# A minibinder on the strand edge of a phage tail protein

The starting design, a 63-residue minibinder, sat along an exposed strand of its target, a phage tail protein or one domain of it.

Target sequence: MASVSILRSIANNTPYTLSIRNGESKSDLFSIGAQSAWNGCMNVPWIGKVSENYKAIELVMGAKAETTLWLFQDYWEPAHEDAVKYLFGTEMDYTGGTLEVPGNNRGGGNHNLIISLEGNRFTLKMM

Starting binder: MTVDEAMRFVLETGRPGVNARLILDDDGEVRDVKVTSFDPALEAEVEAYLRLVLREIERAARR

Here is the predicted structure of the unmutated complex.
Amino acid sequence: MASVSILRSIANNTPYTLSIRNGESKSDLFSIGAQSAWNGCMNVPWIGKVSENYKAIELVMGAKAETTLWLFQDYWEPAHEDAVKYLFGTEMDYTGGTLEVPGNNRGGGNHNLIISLEGNRFTLKMM
Amino acid sequence: MTVDEAMRFVLETGRPGVNARLILDDDGEVRDVKVTSFDPALEAEVEAYLRLVLREIERAARR
Repeated sequence: MASVSILRSIANNTPYTLSIRNGESKSDLFSIGAQSAWNGCMNVPWIGKVSENYKAIELVMGAKAETTLWLFQDYWEPAHEDAVKYLFGTEMDYTGGTLEVPGNNRGGGNHNLIISLEGNRFTLKMM
Repeated sequence: MTVDEAMRFVLETGRPGVNARLILDDDGEVRDVKVTSFDPALEAEVEAYLRLVLREIERAARR
């Protein structure tokens, strides 16, 4: 049985303001200030094919769109694990080499996402 | 105001410790903003400022 992942918090441990837009839920539309956290309840959209790319959560870091992160829950890969995955890029692409969010990203249910800047690289951790 | 325009503005004028939620109308355009911060005075100040910016942008767009 597939289990939806629910983001209960997003911690922004970066010096940038983050903006969040959920392609599957238009009311999930907010920003998180630098060194701040959002607390709430946001379902991670399921994606299993390219035609569903529009569903992904878009997370933009800073005023320049150069650093855009896409979050989604992969319906197929790995099978039955309910993995939350990500891709950096100007567009979401389900077939574009997406990676699992490091940490406790599988199994569905409530999760907490941490976004950090290490040197000049953004890093993710799911709790 | 479109979602794209509003989000760009929010990113450009963002402040540490301040979160903003954008509220859409039935046409999918941004109509209002709600701001949260652990400092209530900062919360009120930033929210009022962003609402003013939204109204000014909407007024300019109607020309």

The binder's first strand paired with the target backbone at L29 and S31, and the preceding loop continued the pairing at target G33 and A34. Its first helix lay alongside, over target residues including S19, R21 and V60. All structures and outcomes here were computed, and binding was never measured. Each step made replacements in the template, the best design up to that point.

## The helix and the adjoining strand

The opening step was D4S/P16Y. Binder D4 had formed a salt bridge with target R21, and loop residue P16 had rested against target A34. The variant's predicted affinity fell far below the template's. No reliable placement emerged, and either the lost charge pair or the loss of proline's rigidity could have been responsible.

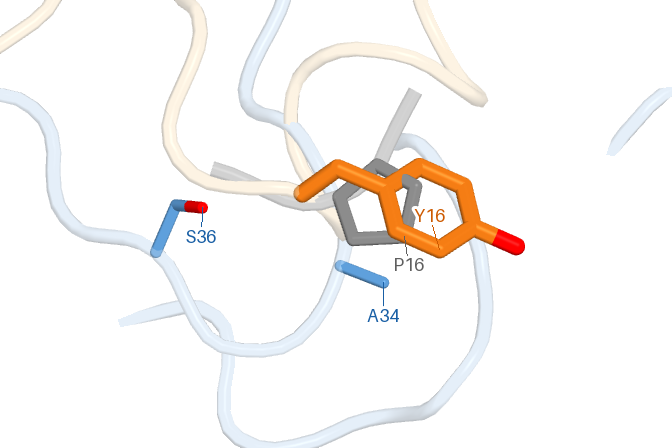
P16Y overlaid on the template's pose near target A34 and S36, with the old side chain gray, the new one orange and target residues blue. Only one of the repeated predictions is pictured each time, with dashes for its possible hydrogen bonds; the text follows the consensus of the predictions, so the two can differ.

In R21Q/F38E, binder strand residue R21 had only grazed target L29 and F30, and loop residue F38 had made no lasting contact. With these replacements, the binder was predicted to hold the target more tightly, and it became the template. Q21 hydrogen-bonded to the backbone of target S27 and L29, while E38 stayed uninvolved. Elsewhere, binder M7 reached target I20 and binder V10 reached target S31. The glutamine amide was the likelier contributor, though it was not tested alone.

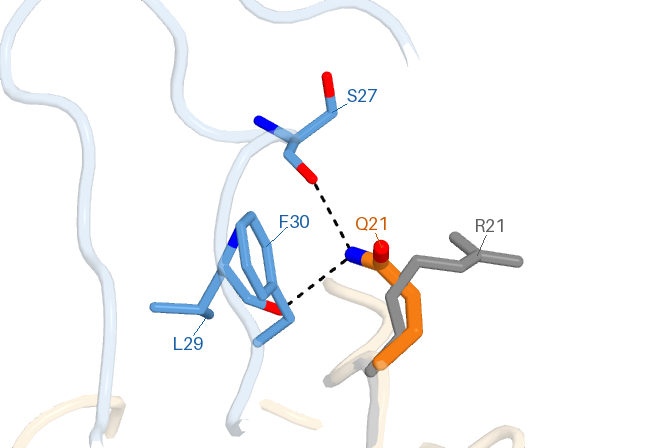
R21Q beside target S27, L29 and F30.

L11M/G14K altered binder L11, nestled among target T17, L18, S19, V60, G62 and A63, and binder G14, which had brushed target T17. Next to the template, the variant was computed to bind worse. It adopted a different pose, with M11 against target E66 and K14 against target T90. Losing the leucine's fit may have released the helix, although the lysine could also have redirected it.

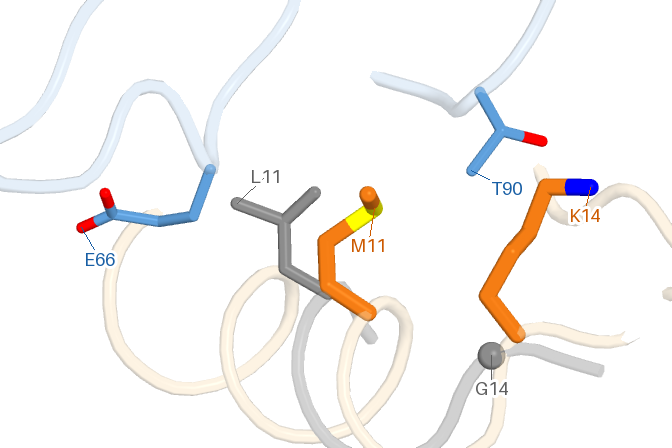
L11M/G14K near target E66 and T90, with the old binder overlaid on the new pose.

In M7R/A60L, binder M7 had lain against target S19, I20 and L29, whereas A60, in the second helix, had no regular partner. The variant's predicted engagement intensified, and it became the template. R7 formed a salt bridge with target E58 and hydrogen bonds to the S19 side chain and the backbone of S19 and E58, while lying against target S19, R21 and L29. L60 made no lasting contact, so arginine's reach into this polar patch probably mattered more.

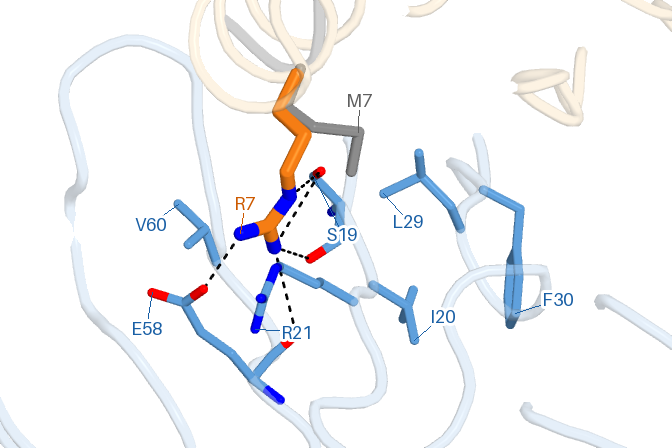
M7R among target S19, I20, R21, L29, F30, E58 and V60.

## The entrance to the binder strand

V10Y/N19H changed binder V10, which had touched target S31, and binder N19, which had leaned on target I32 and hydrogen-bonded to the G33 and A37 backbone. The predicted effect on affinity was strongly detrimental. The complex could not be modelled with confidence, perhaps because one or both rings were too bulky.

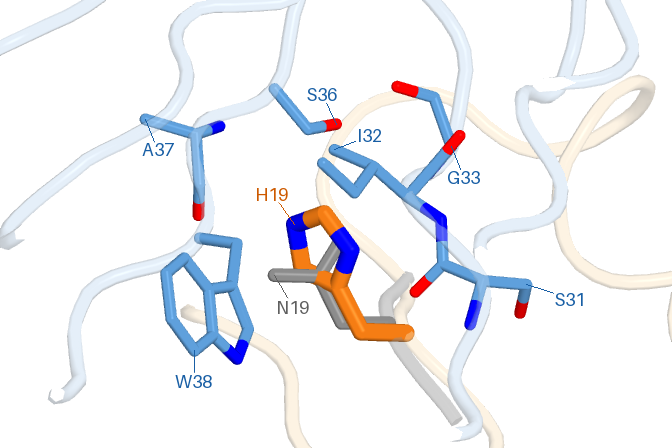
N19H overlaid on the template's pose near target S31, I32, G33, S36, A37 and W38.

N19L replaced the same asparagine alone, at its contacts with target I32, G33 and A37. The computed change in binding was a large decrease, with no dependable pose. Leucine is similar in size but has no hydrogen-bonding side chain, which suggested that the amide was what this site needed.

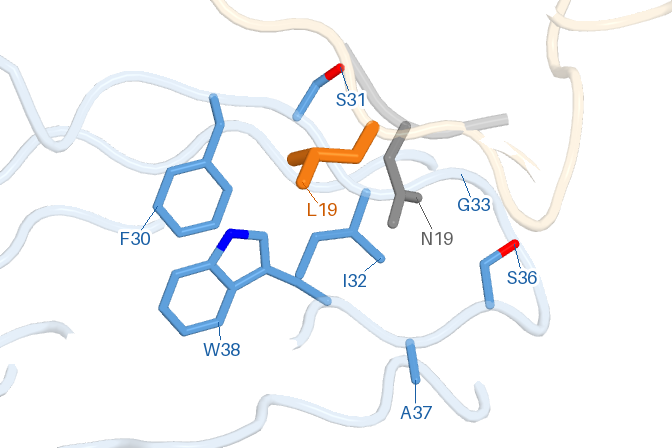
N19L overlaid on the template's pose near target F30 to G33 and S36 to W38.

## Around target L29 and S31

V3A shortened a binder helix residue that had rested on target L29. Predicted affinity decreased relative to the template. Alanine scarcely reached L29, so a small hydrophobic contact had probably been lost.

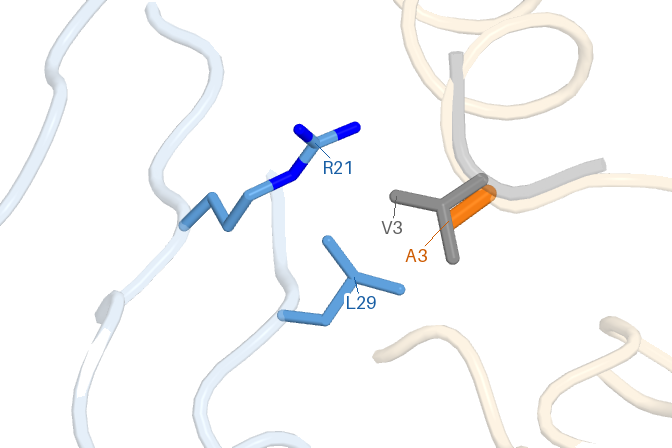
V3A near target R21 and L29.

R7L/A20K replaced binder R7, with its bonds to target S19 and E58, and binder A20, whose backbone had bonded to both the backbone and side chain of target S31. With this pair, the binder appeared in the model to bind less tightly. L7 merely skimmed target R21, and K20 kept only the backbone pairing. The missing arginine network was a plausible cause, though not an isolated one.

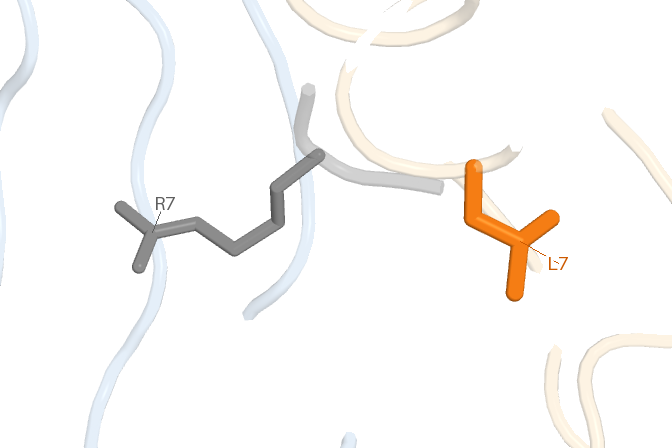
R7L, with the old binder overlaid on the new pose.

Q21I replaced the binder glutamine bonded to the backbone of target S27 and L29. Compared with the template, the variant was predicted to bind far worse. I21 only brushed target L29 and F30, and binder G17 lost its bond to target S36. Isoleucine's inability to replace the amide's hydrogen bonds was the likely reason.

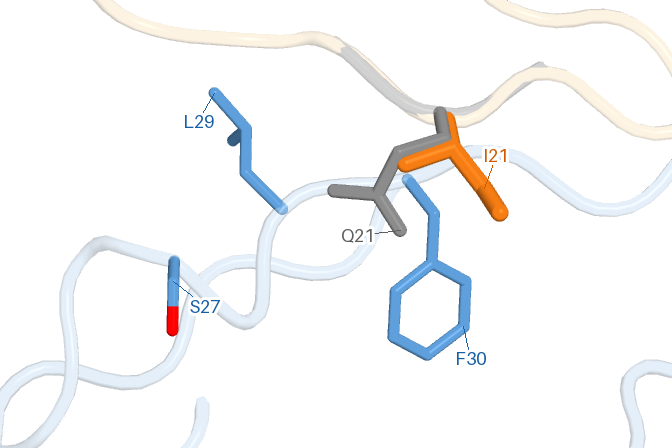
Q21I beside target S27, L29 and F30.

L11V/L22R changed binder L11, in its hollow by target V60, and binder L22, which had met target L29 through both backbone and side chain. Modelled engagement faded sharply, leaving no trustworthy pose. Valine may have underfilled the hollow, or arginine may have spoiled a hydrophobic contact.

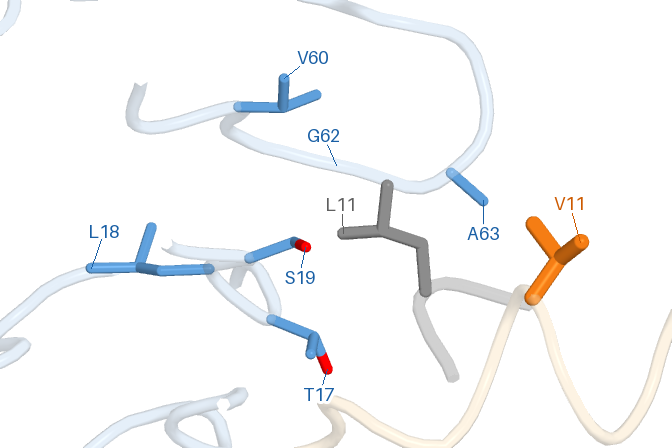
L11V overlaid on the template's pose among target T17, L18, S19, V60, G62 and A63.

V3L/N19D revisited binder V3, against target L29, and binder N19, bonded to target G33 and A37. The expected effect on affinity was severely detrimental, and the binder's position became uncertain. Aspartate keeps asparagine's shape but cannot donate side-chain hydrogen bonds, a possible explanation, although V3L was not tested separately.

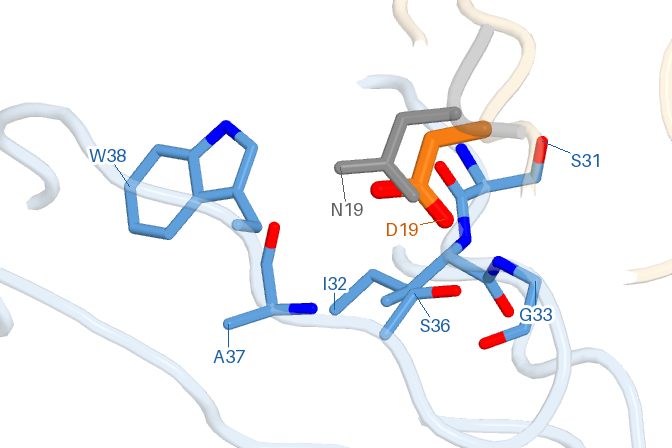
N19D overlaid on the template's pose near target S31, I32, G33, S36, A37 and W38.

A20L enlarged the binder residue whose backbone had bonded to target S31. The predicted change in binding was a large increase, and the variant became the template. L20 retained only the backbone pairing, but binder N19 gained a hydrogen bond to target S36, and binder E38 one to target N39. Binder G17 lost its bond to target S36, and binder L24 left target K26. With no new contact of its own, the leucine may have acted indirectly by reseating the strand.

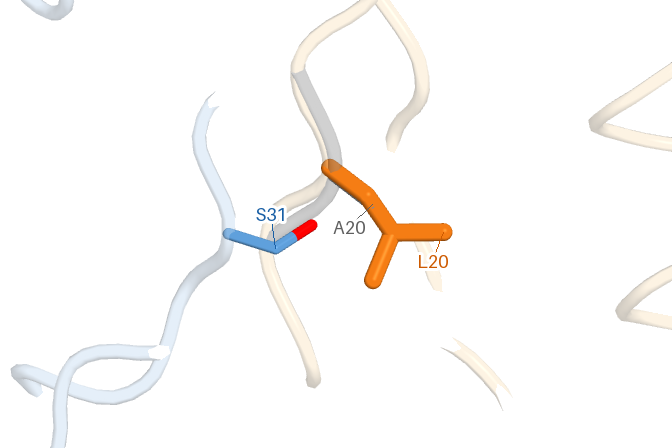
A20L opposite target S31.

## Along the paired strand and its loop

R7I/Q21F replaced binder R7, bonded to target S19 and E58, and binder Q21, bonded to target S27 and L29. Computed affinity dropped steeply relative to the template, and no credible arrangement was found. Neither hydrophobic side chain could supply the former polar bonds, which probably explained the decline.

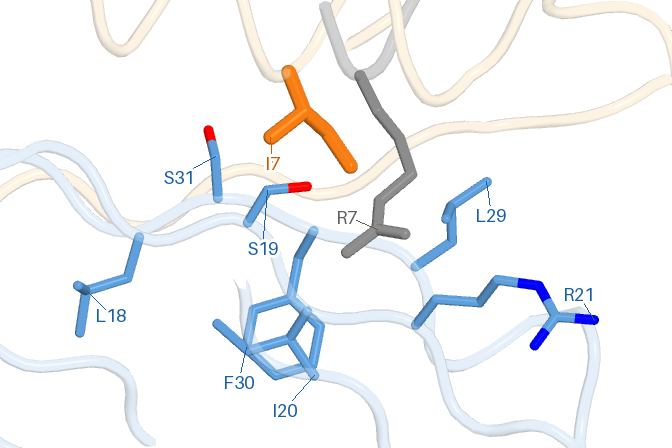
R7I overlaid on the template's pose near target L18 to R21 and L29 to S31.

V18L/Q21R changed binder V18, whose backbone had paired with target G33, and exchanged binder Q21, bonded to target S27 and L29, for the original arginine. With these replacements, the binder was predicted to bind much less tightly. The pose shifted, neither new residue held a lasting contact, and binder N19 lost target S36. Either replacement might have disturbed the pairing.

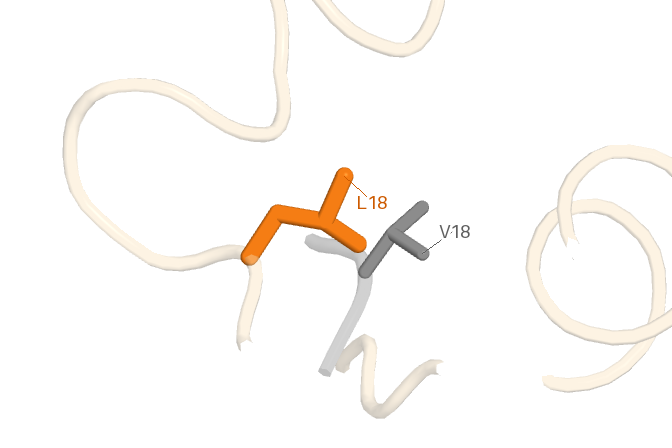
V18L, with the old binder overlaid on the new pose.

P16W/L22M altered binder P16, against target A34, and binder L22, paired with target L29. Beside the template, the variant was expected to bind far worse, and it had no convincing pose. As with P16Y, an aromatic ring in place of proline may have unsettled the loop, but neither was tested alone.

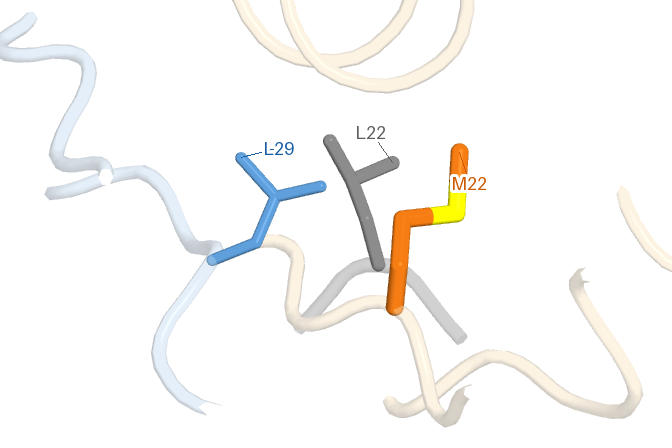
L22M beside target L29.

N19K/Q21G replaced binder N19, bonded to target G33, S36 and A37, and binder Q21, bonded to target S27 and L29. Predicted engagement fell away sharply, with no secure placement. Lysine was probably too long to reproduce asparagine's bonds, and glycine had no side chain to offer.

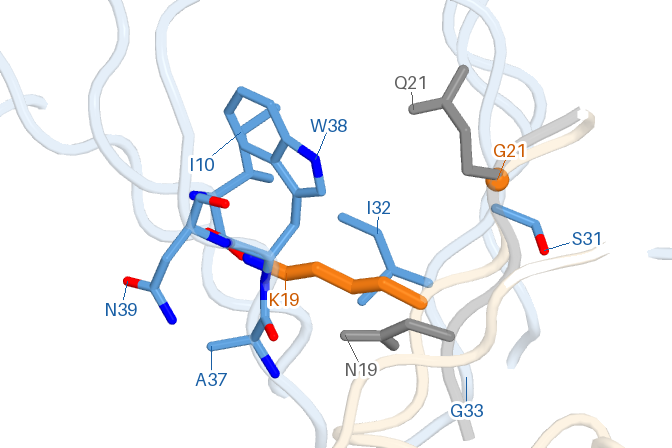
N19K/Q21G overlaid on the template's pose near target I10, S31 to G33 and A37 to N39.

L20I exchanged the binder leucine paired with target S31 for its isomer. The modelled effect on affinity was strongly detrimental. The pairing survived, but the surrounding contacts reverted: binder N19 and E38 lost target S36 and N39, while binder G17 and L24 regained target S36 and K26. Branching nearer the backbone may have prevented the seating that leucine allowed.

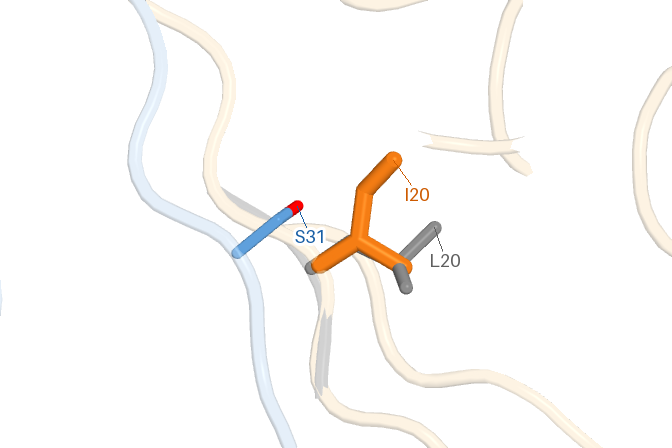
L20I opposite target S31.

L24F changed a binder strand residue that had lain against target L29. The computed change in binding was a large decrease, with no reliable pose. The rigid ring may have been too large for this position.

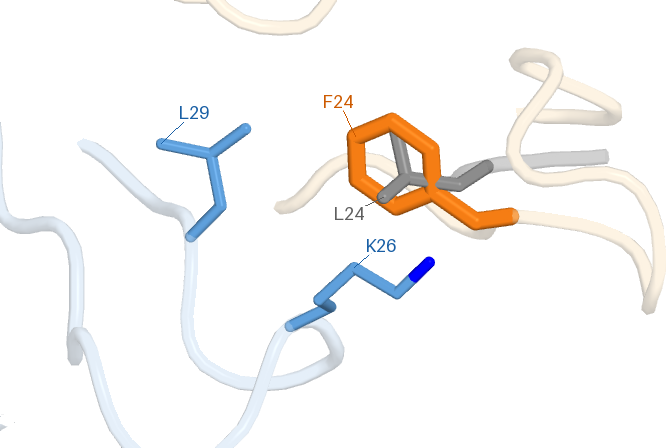
L24F near target K26 and L29.

R15Q replaced a binder loop residue that had lightly touched target T17, G33 and A34. Predicted affinity roughly matched that of the template, which was retained. Q15 brushed the same residues, suggesting that the charge contributed little.

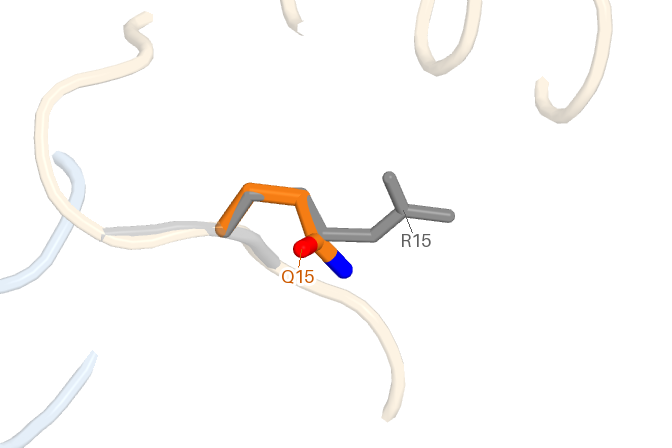
R15Q in the binder loop.

## The interface as a whole

The best design carried M7R/A20L/R21Q/F38E/A60L. It had a confidently modelled interface and was predicted to bind far better than the starting design.

Final binder: MTVDEARRFVLETGRPGVNLQLILDDDGEVRDVKVTSEDPALEAEVEAYLRLVLREIERLARR

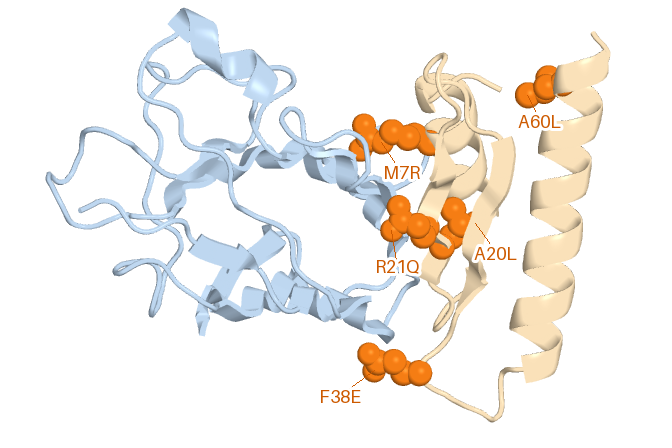
The final complex, with the target pale blue, the binder pale orange and side chains that differ from the start as orange spheres.

The predictions favored a binder whose backbone paired with target L29, S31, G33 and A34, secured by amide side chains: binder N19 toward target G33, S36 and A37, and binder Q21 toward target S27 and L29. Between them, at position 20, leucine was much preferred to alanine or isoleucine.

On the helix, the predictions favored arginine at binder position 7, facing target S19 and E58, and leucine at 11, by target V60, though both were judged only from paired replacements. Target L29 suited aliphatic neighbors, namely binder V3, L22 and L24, while binder position 15 tolerated glutamine.

The changes to avoid were hydrophobic substitutes for the binder's amides, shrinking V3 and an aromatic ring at 24. Variants that replaced binder P16, V10 or V18 also fared badly, though always in company with another replacement.